# Fitting a minibinder around a tryptophan

A tryptophan, with a phenylalanine beside it, sits among charged residues in the loops of a leucine-rich repeat protein from Methanobrevibacter sp. Our 93-residue minibinder meets this site with a loop and two helices. All structures and binding effects here come from computation, not experiment.

Target: MTIDELHIKLDLQYENKINILKDVAIKCNEGYLFIDSSNGHCYLFDKNGNEDDIKKIKSIGEDAFAYCENLESIEIPDSVKSIGIDAFWFCKNLKSIIIPDSVTSIRNFTFLGCTNLKSLTFKRKTIDQVKAMRNYPFGIKDESIIRCI

Starting binder, our first lead: EEVYEDDGEEDDSKDNSPTGRKRIRQRSVVRQEIYRGVFAAQREEDRLEAAGKLDKAGKQKIENMIDAAANTTKRKMKAINADYAAKVAAENQ

In silico complex, binder last:
Amino acid sequence: MTIDELHIKLDLQYENKINILKDVAIKCNEGYLFIDSSNGHCYLFDKNGNEDDIKKIKSIGEDAFAYCENLESIEIPDSVKSIGIDAFWFCKNLKSIIIPDSVTSIRNFTFLGCTNLKSLTFKRKTIDQVKAMRNYPFGIKDESIIRCI
Amino acid sequence: EEVYEDDGEEDDSKDNSPTGRKRIRQRSVVRQEIYRGVFAAQREEDRLEAAGKLDKAGKQKIENMIDAAANTTKRKMKAINADYAAKVAAENQ
């Protein structure tokens, strides 16, 4: 299956909401990362077009989503332990992001240029725990967008 | 010119060779350029807001400043990463 054939299949299955991030590097596999921009769900496919286990993603690499102007929201997989410097630079349409509890630090400029970010949400943490994290408030000017679930 | 400190606590690259350190240094220089561009836009936004001029035209000016910073540095970062990849490939032959 070619990447174009896979894209067409996913567009039909997910009502044309799939966002293809061709420049994203994935440590667990050389492949393709697709994001449903409406809910932030990620799909990982290997280089042969076979769906791979998203649980194998251990890190979001340096620059991984940098300049991804089509990304509106993302829920980072619970397996991810680290988020690289610059990972979300200039995601200018990113409105919300959900951080798993396995990520214990956020670098100051991870969200530089995310001018429409309205929710930075931490899973399974209290607001006091988030405020105690290194680099809080993570270079974010409006701290009211920092939330917990 | 202002110099903005990177947080410096996490090194995403595990390549501590001279080639790897050069990449980190080159990217650090580009990061300073982008910080200066984005924070200049934030200061201009604050200035326009205080003057009561953060209307549709003022907001578009700020967006244009951010877009300019993004476009300039995107090309530089891509070139630095491509040069690094080529050098590592040559060293492994």

Mutations always refer to the binder.

## A69V + K78L

Problem: What do two more hydrophobic side chains do on helix 2?

Solution: Predicted affinity increases. A69 had no steady contact, while V69 packs against target F90, plausibly burying more of its ring. Position 78 stays off the target, and the binder's loop loses two salt bridges. Neither mutation is tested alone, and both carry forward.

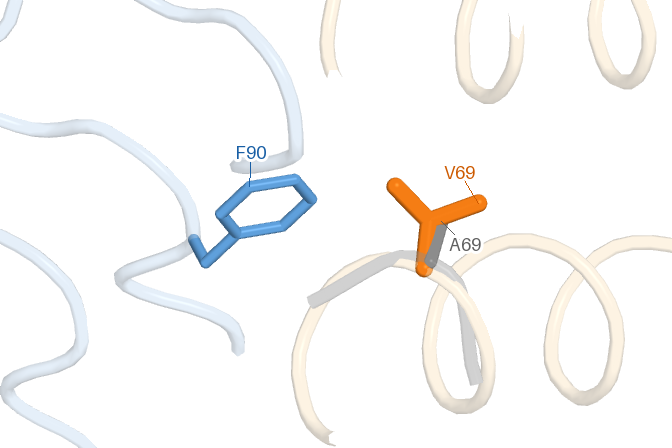
A69V beside target F90, with the old side chain gray, the new one orange and target residues blue. The close-ups each come from a single predicted structure, whose polar contacts are dashed; the text counts only contacts that most of the models share.

## E10K + E49K

Problem: What if glutamates in the loop and helix 1 become lysines?

Solution: The pair is predicted to be harmless but no help, so the current lead stays. K10 gains a hydrogen bond to target R107 through the backbone, which needs no positive charge. Position 49 loses a marginal contact with target K141.

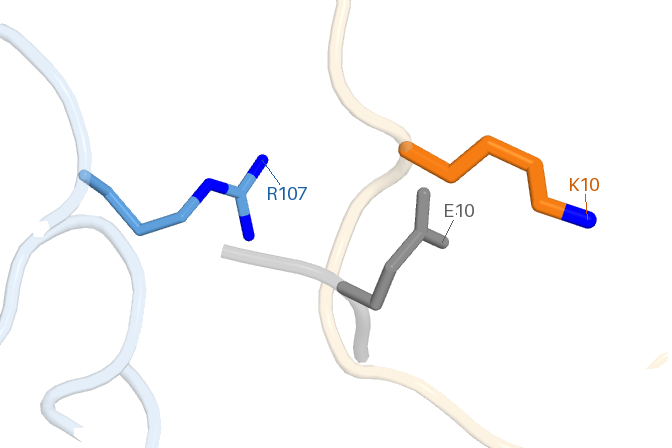
E10K near target R107, with the old binder laid onto the new pose.

## E9Y + I34V + D46Y

Problem: How do two tyrosines and a smaller residue on helix 1 fare?

Solution: The candidate ranks about level and is set aside. V34 keeps isoleucine's packing on target W89 and F90 and adds L112. Y9 gives up a salt bridge to target R107, while Y46 trades one with target K141 for a hydrogen bond.

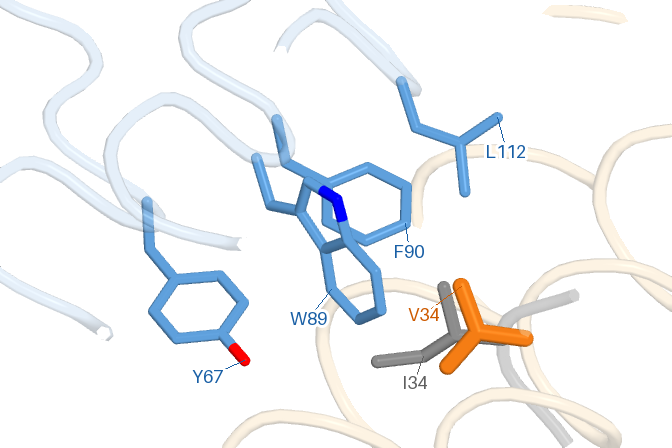
I34V among target Y67, W89, F90 and L112.

## I34F + F39E + I66V

Problem: What comes of reworking three hydrophobic helix positions?

Solution: A large predicted loss, with no reliable pose. In the current lead, I34 packs on target W89 and F90, F39 on F109 and L112, and I66 on F90 and T115. Crowding at 34 or charge at 39 could disrupt this greasy patch.

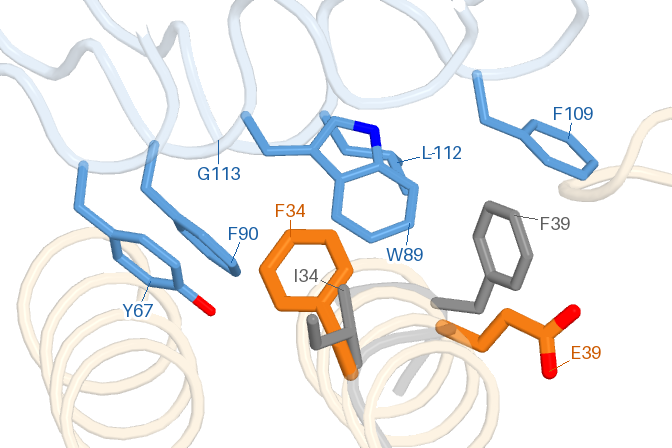
I34F and F39E laid onto the earlier pose, near target W89, F90, F109 and L112.

## E10K + I34A + N81D

Problem: How does alanine at 34 combine with two charge changes?

Solution: This candidate comes out ahead in the prediction and becomes the current lead. A34 keeps target W89 but lets go of F90, while binder T73 gains packing on W89, perhaps because the helices settle differently. K10 again makes its backbone bond to target R107. D81 sits near target D63, a like-charge pairing that cannot explain the gain.

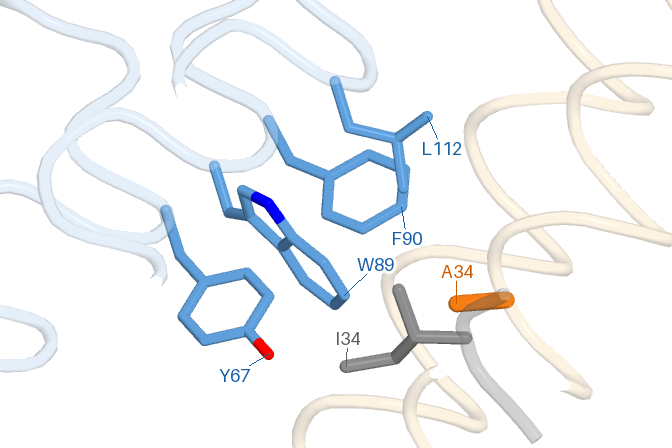
I34A with target Y67, W89, F90 and L112.

## R27F + Q42Y + E63P

Problem: What happens with two aromatics in helix 1 and a proline in helix 2?

Solution: Predicted affinity decreases sharply. R27 formed salt bridges with target E62, D63 and D86, whereas F27 holds nothing and the pose shifts. Positions 42 and 63 lose only marginal contacts, though proline may also strain the helix.

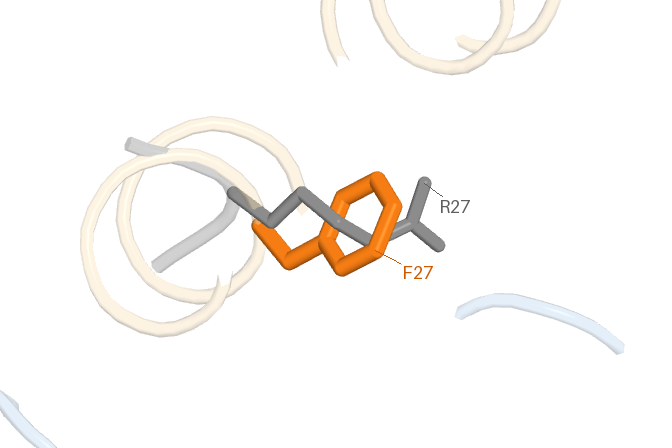
R27F, with the old binder laid onto the new pose and no target residue close enough to draw.

## Q42E + N71D

Problem: What does one more acid on each helix do?

Solution: The prediction hardly moves, and the current lead stays. Position 42 goes from grazing target K141 to packing against it, but the previously free position 71 puts negative charge near target E69. The effects may cancel.

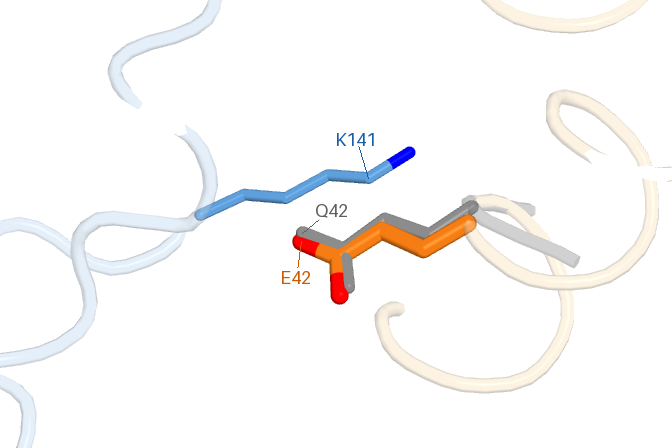
Q42E beside target K141.

## Y35Q + A70V

Problem: How does removing a ring from helix 1 and enlarging an alanine on helix 2 play out?

Solution: The candidate ranks far worse. Y35 spanned target W89, F109 and L112, but Q35 misses W89. V70 adds target Y67 to its F90 contact, yet the pose shifts and binder I66 leaves F90. More bulk at 70 may displace neighbours.

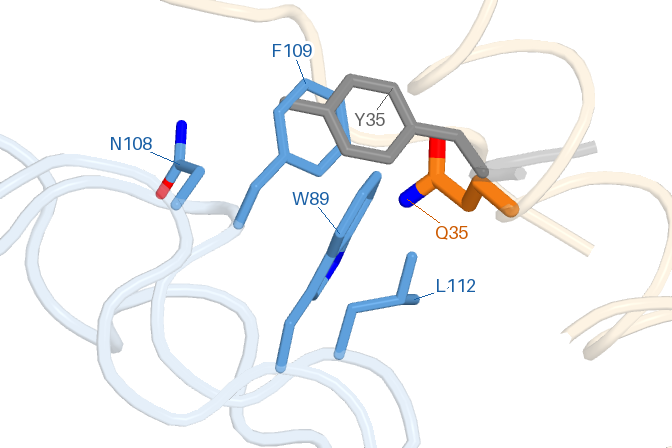
Y35Q near target W89, N108, F109 and L112.

## D7E + F39I + K74P

Problem: What about a longer loop acid, plus isoleucine and proline in the helices?

Solution: Together they are predicted to be very harmful. D7 packed on target R107 and hydrogen-bonded to N108 and R134, while E7 makes only an R134 salt bridge. I39 barely reaches target F109, where phenylalanine packed. P74 keeps target Y67 but may distort helix 2.

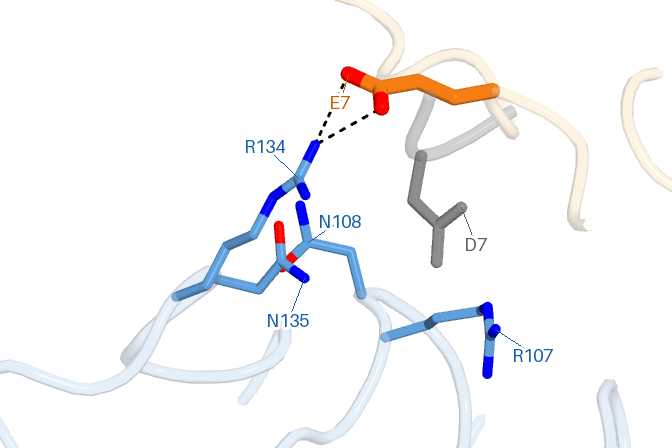
D7E among target R107, N108, R134 and N135.

## D7S + A34Y + D67L

Problem: What if two aspartates turn neutral and position 34 becomes aromatic?

Solution: The candidate falls far behind in the prediction, without a dependable pose. It removes the aspartate that gripped target R107 and N108, and the one paired with target K92. Tyrosine may also be too big beside target W89.

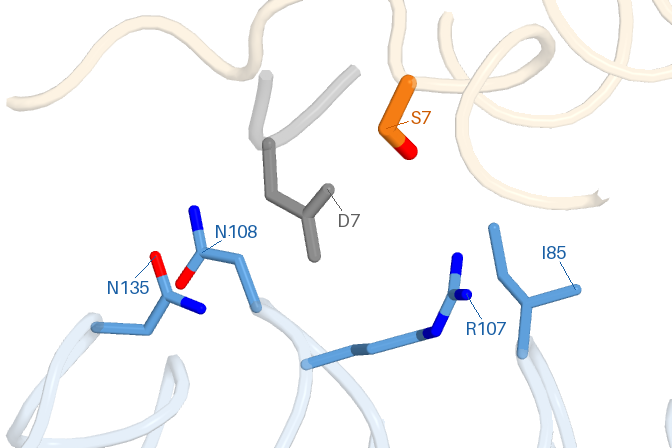
D7S laid onto the earlier pose, near target I85, R107, N108 and N135.

## R31T + D46P

Problem: How does helix 1 respond to a threonine and a proline?

Solution: Predicted affinity drops steeply, and no trustworthy pose emerges. R31 laid its long chain on target I85 and W89 and paired with D86, which short, neutral threonine is unlikely to match. P46 removes the acid facing target K141 and may bend the helix.

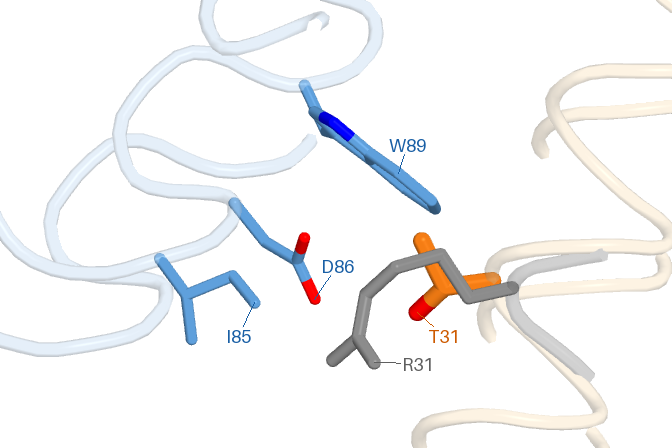
R31T laid onto the earlier pose, near target I85, D86 and W89.

## D7E + E63G + M77P

Problem: How does glutamate at 7 fare with glycine and proline in helix 2?

Solution: The result is a large predicted loss. E7 keeps none of aspartate's contacts. Positions 63 and 77 only brushed the target, but both replacements tend to destabilize helices, which may explain why binder D67 loses target K92.

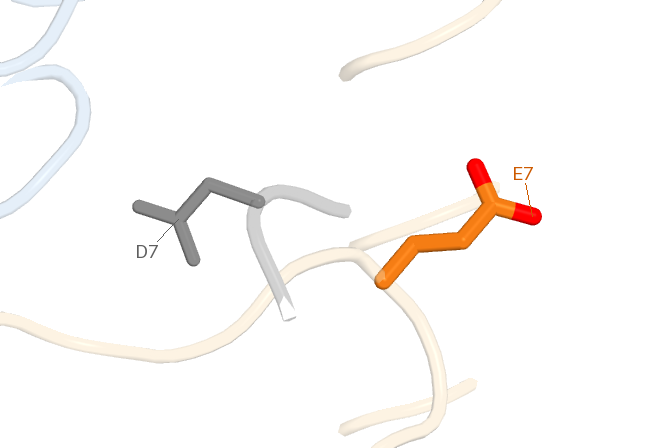
D7E, with the old binder laid onto the new pose and no target residue within drawing range.

## D11Q + R31N + A70M

Problem: What follows from two amides and a methionine?

Solution: The candidate ranks much worse, and its pose is uncertain. Q11 removes a like charge near target E62. However, N31 lacks arginine's reach and charge for target D86, and M70 may crowd target F90, where alanine fitted.

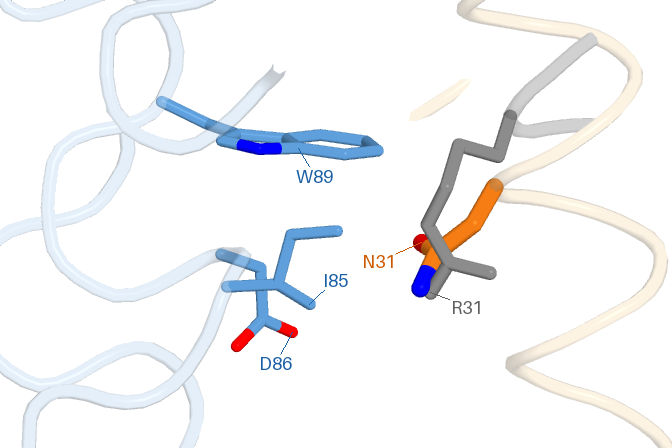
R31N near target I85, D86 and W89.

## F39Y + D46Y + A70V

Problem: What do two tyrosines on helix 1 and valine at 70 bring?

Solution: Predicted affinity decreases greatly. Position 39 moves from target F109 to K141, and Y46 loses the K141 salt bridge. V70 again adds target Y67, while binder A34 leaves W89. D46Y was tolerated earlier, so the other two are likelier causes.

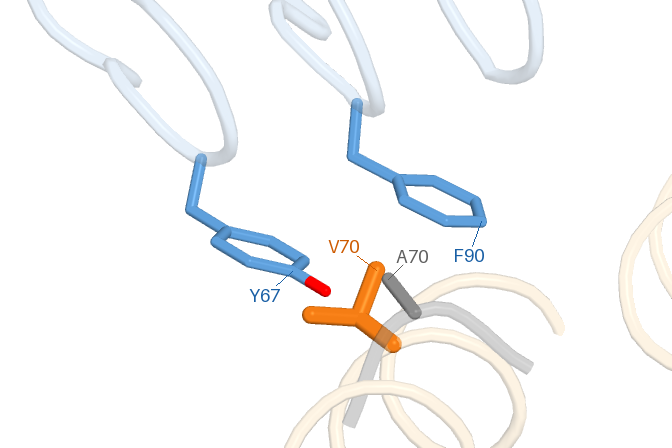
A70V beside target Y67 and F90.

## E5W + D12Q

Problem: What if two loop acids become tryptophan and glutamine?

Solution: They are predicted to be neutral, and neither is kept. W5 packs on target I85 as glutamate did. Q12 gives up the salt bridge to target R107, perhaps affordable because other loop residues hold that arginine.

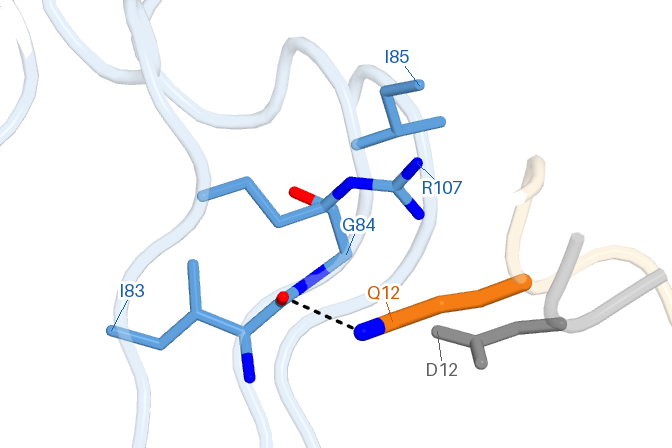
D12Q near target I83, G84, I85 and R107.

## E45K + T73H

Problem: What do a charge reversal on helix 1 and a histidine on helix 2 do?

Solution: The candidate comes out far behind in the prediction. K45 loses a faint contact with target K141 and may repel it. H73 keeps threonine's packing on target W89 and F90 and adds a hydrogen bond to Y67. Its bulk may nudge the binder, since binder R23 and R27 lose salt bridges to target E62 and D86, respectively.

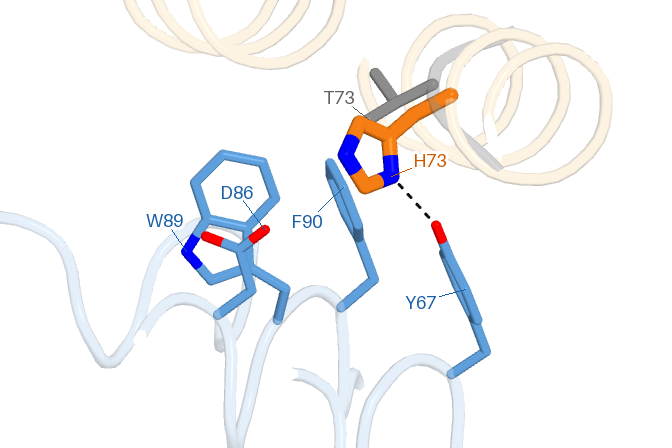
T73H among target Y67, D86, W89 and F90.

## What this target wants

The best design carries E10K + I34A + A69V + K78L + N81D. It ranks far better than the start and has a confidently predicted interface.

Final binder: EEVYEDDGEKDDSKDNSPTGRKRIRQRSVVRQEAYRGVFAAQREEDRLEAAGKLDKAGKQKIENMIDAVANTTKRKMLAIDADYAAKVAAENQ

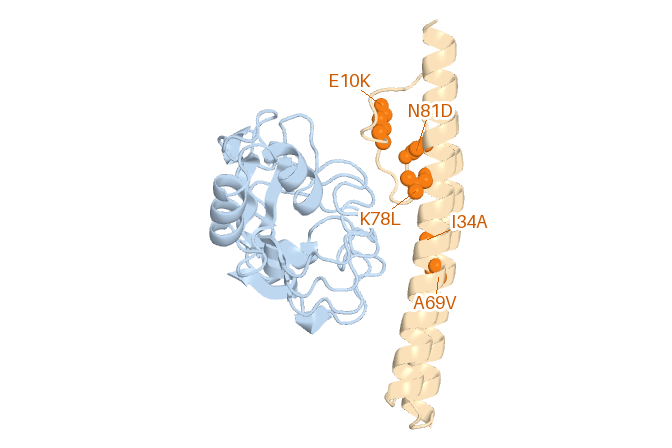
The final complex, target pale blue and binder pale orange, with side chains that differ from the start as orange spheres.

Because mutations came in groups, these preferences are inferences. The predictions favor close hydrophobic cover of target W89, F90, F109 and L112: aromatic Y35 and F39, aliphatic V38, I66 and V69, and compact A70 and T73. Position 34 accepts alanine, valine or isoleucine, while both candidates with a ring there rank far worse.

Around that core, they favor binder arginines at 23, 27 and 31 facing target E62, D63 and D86, a short aspartate at 7 beside target R107 and N108, and an acid at 67 for target K92. Binder acids at 9, 12 and 46 appear more replaceable.

The predictions argue against prolines in the helices, extra bulk at 70 or 73, and replacing R27 or R31 with neutral residues.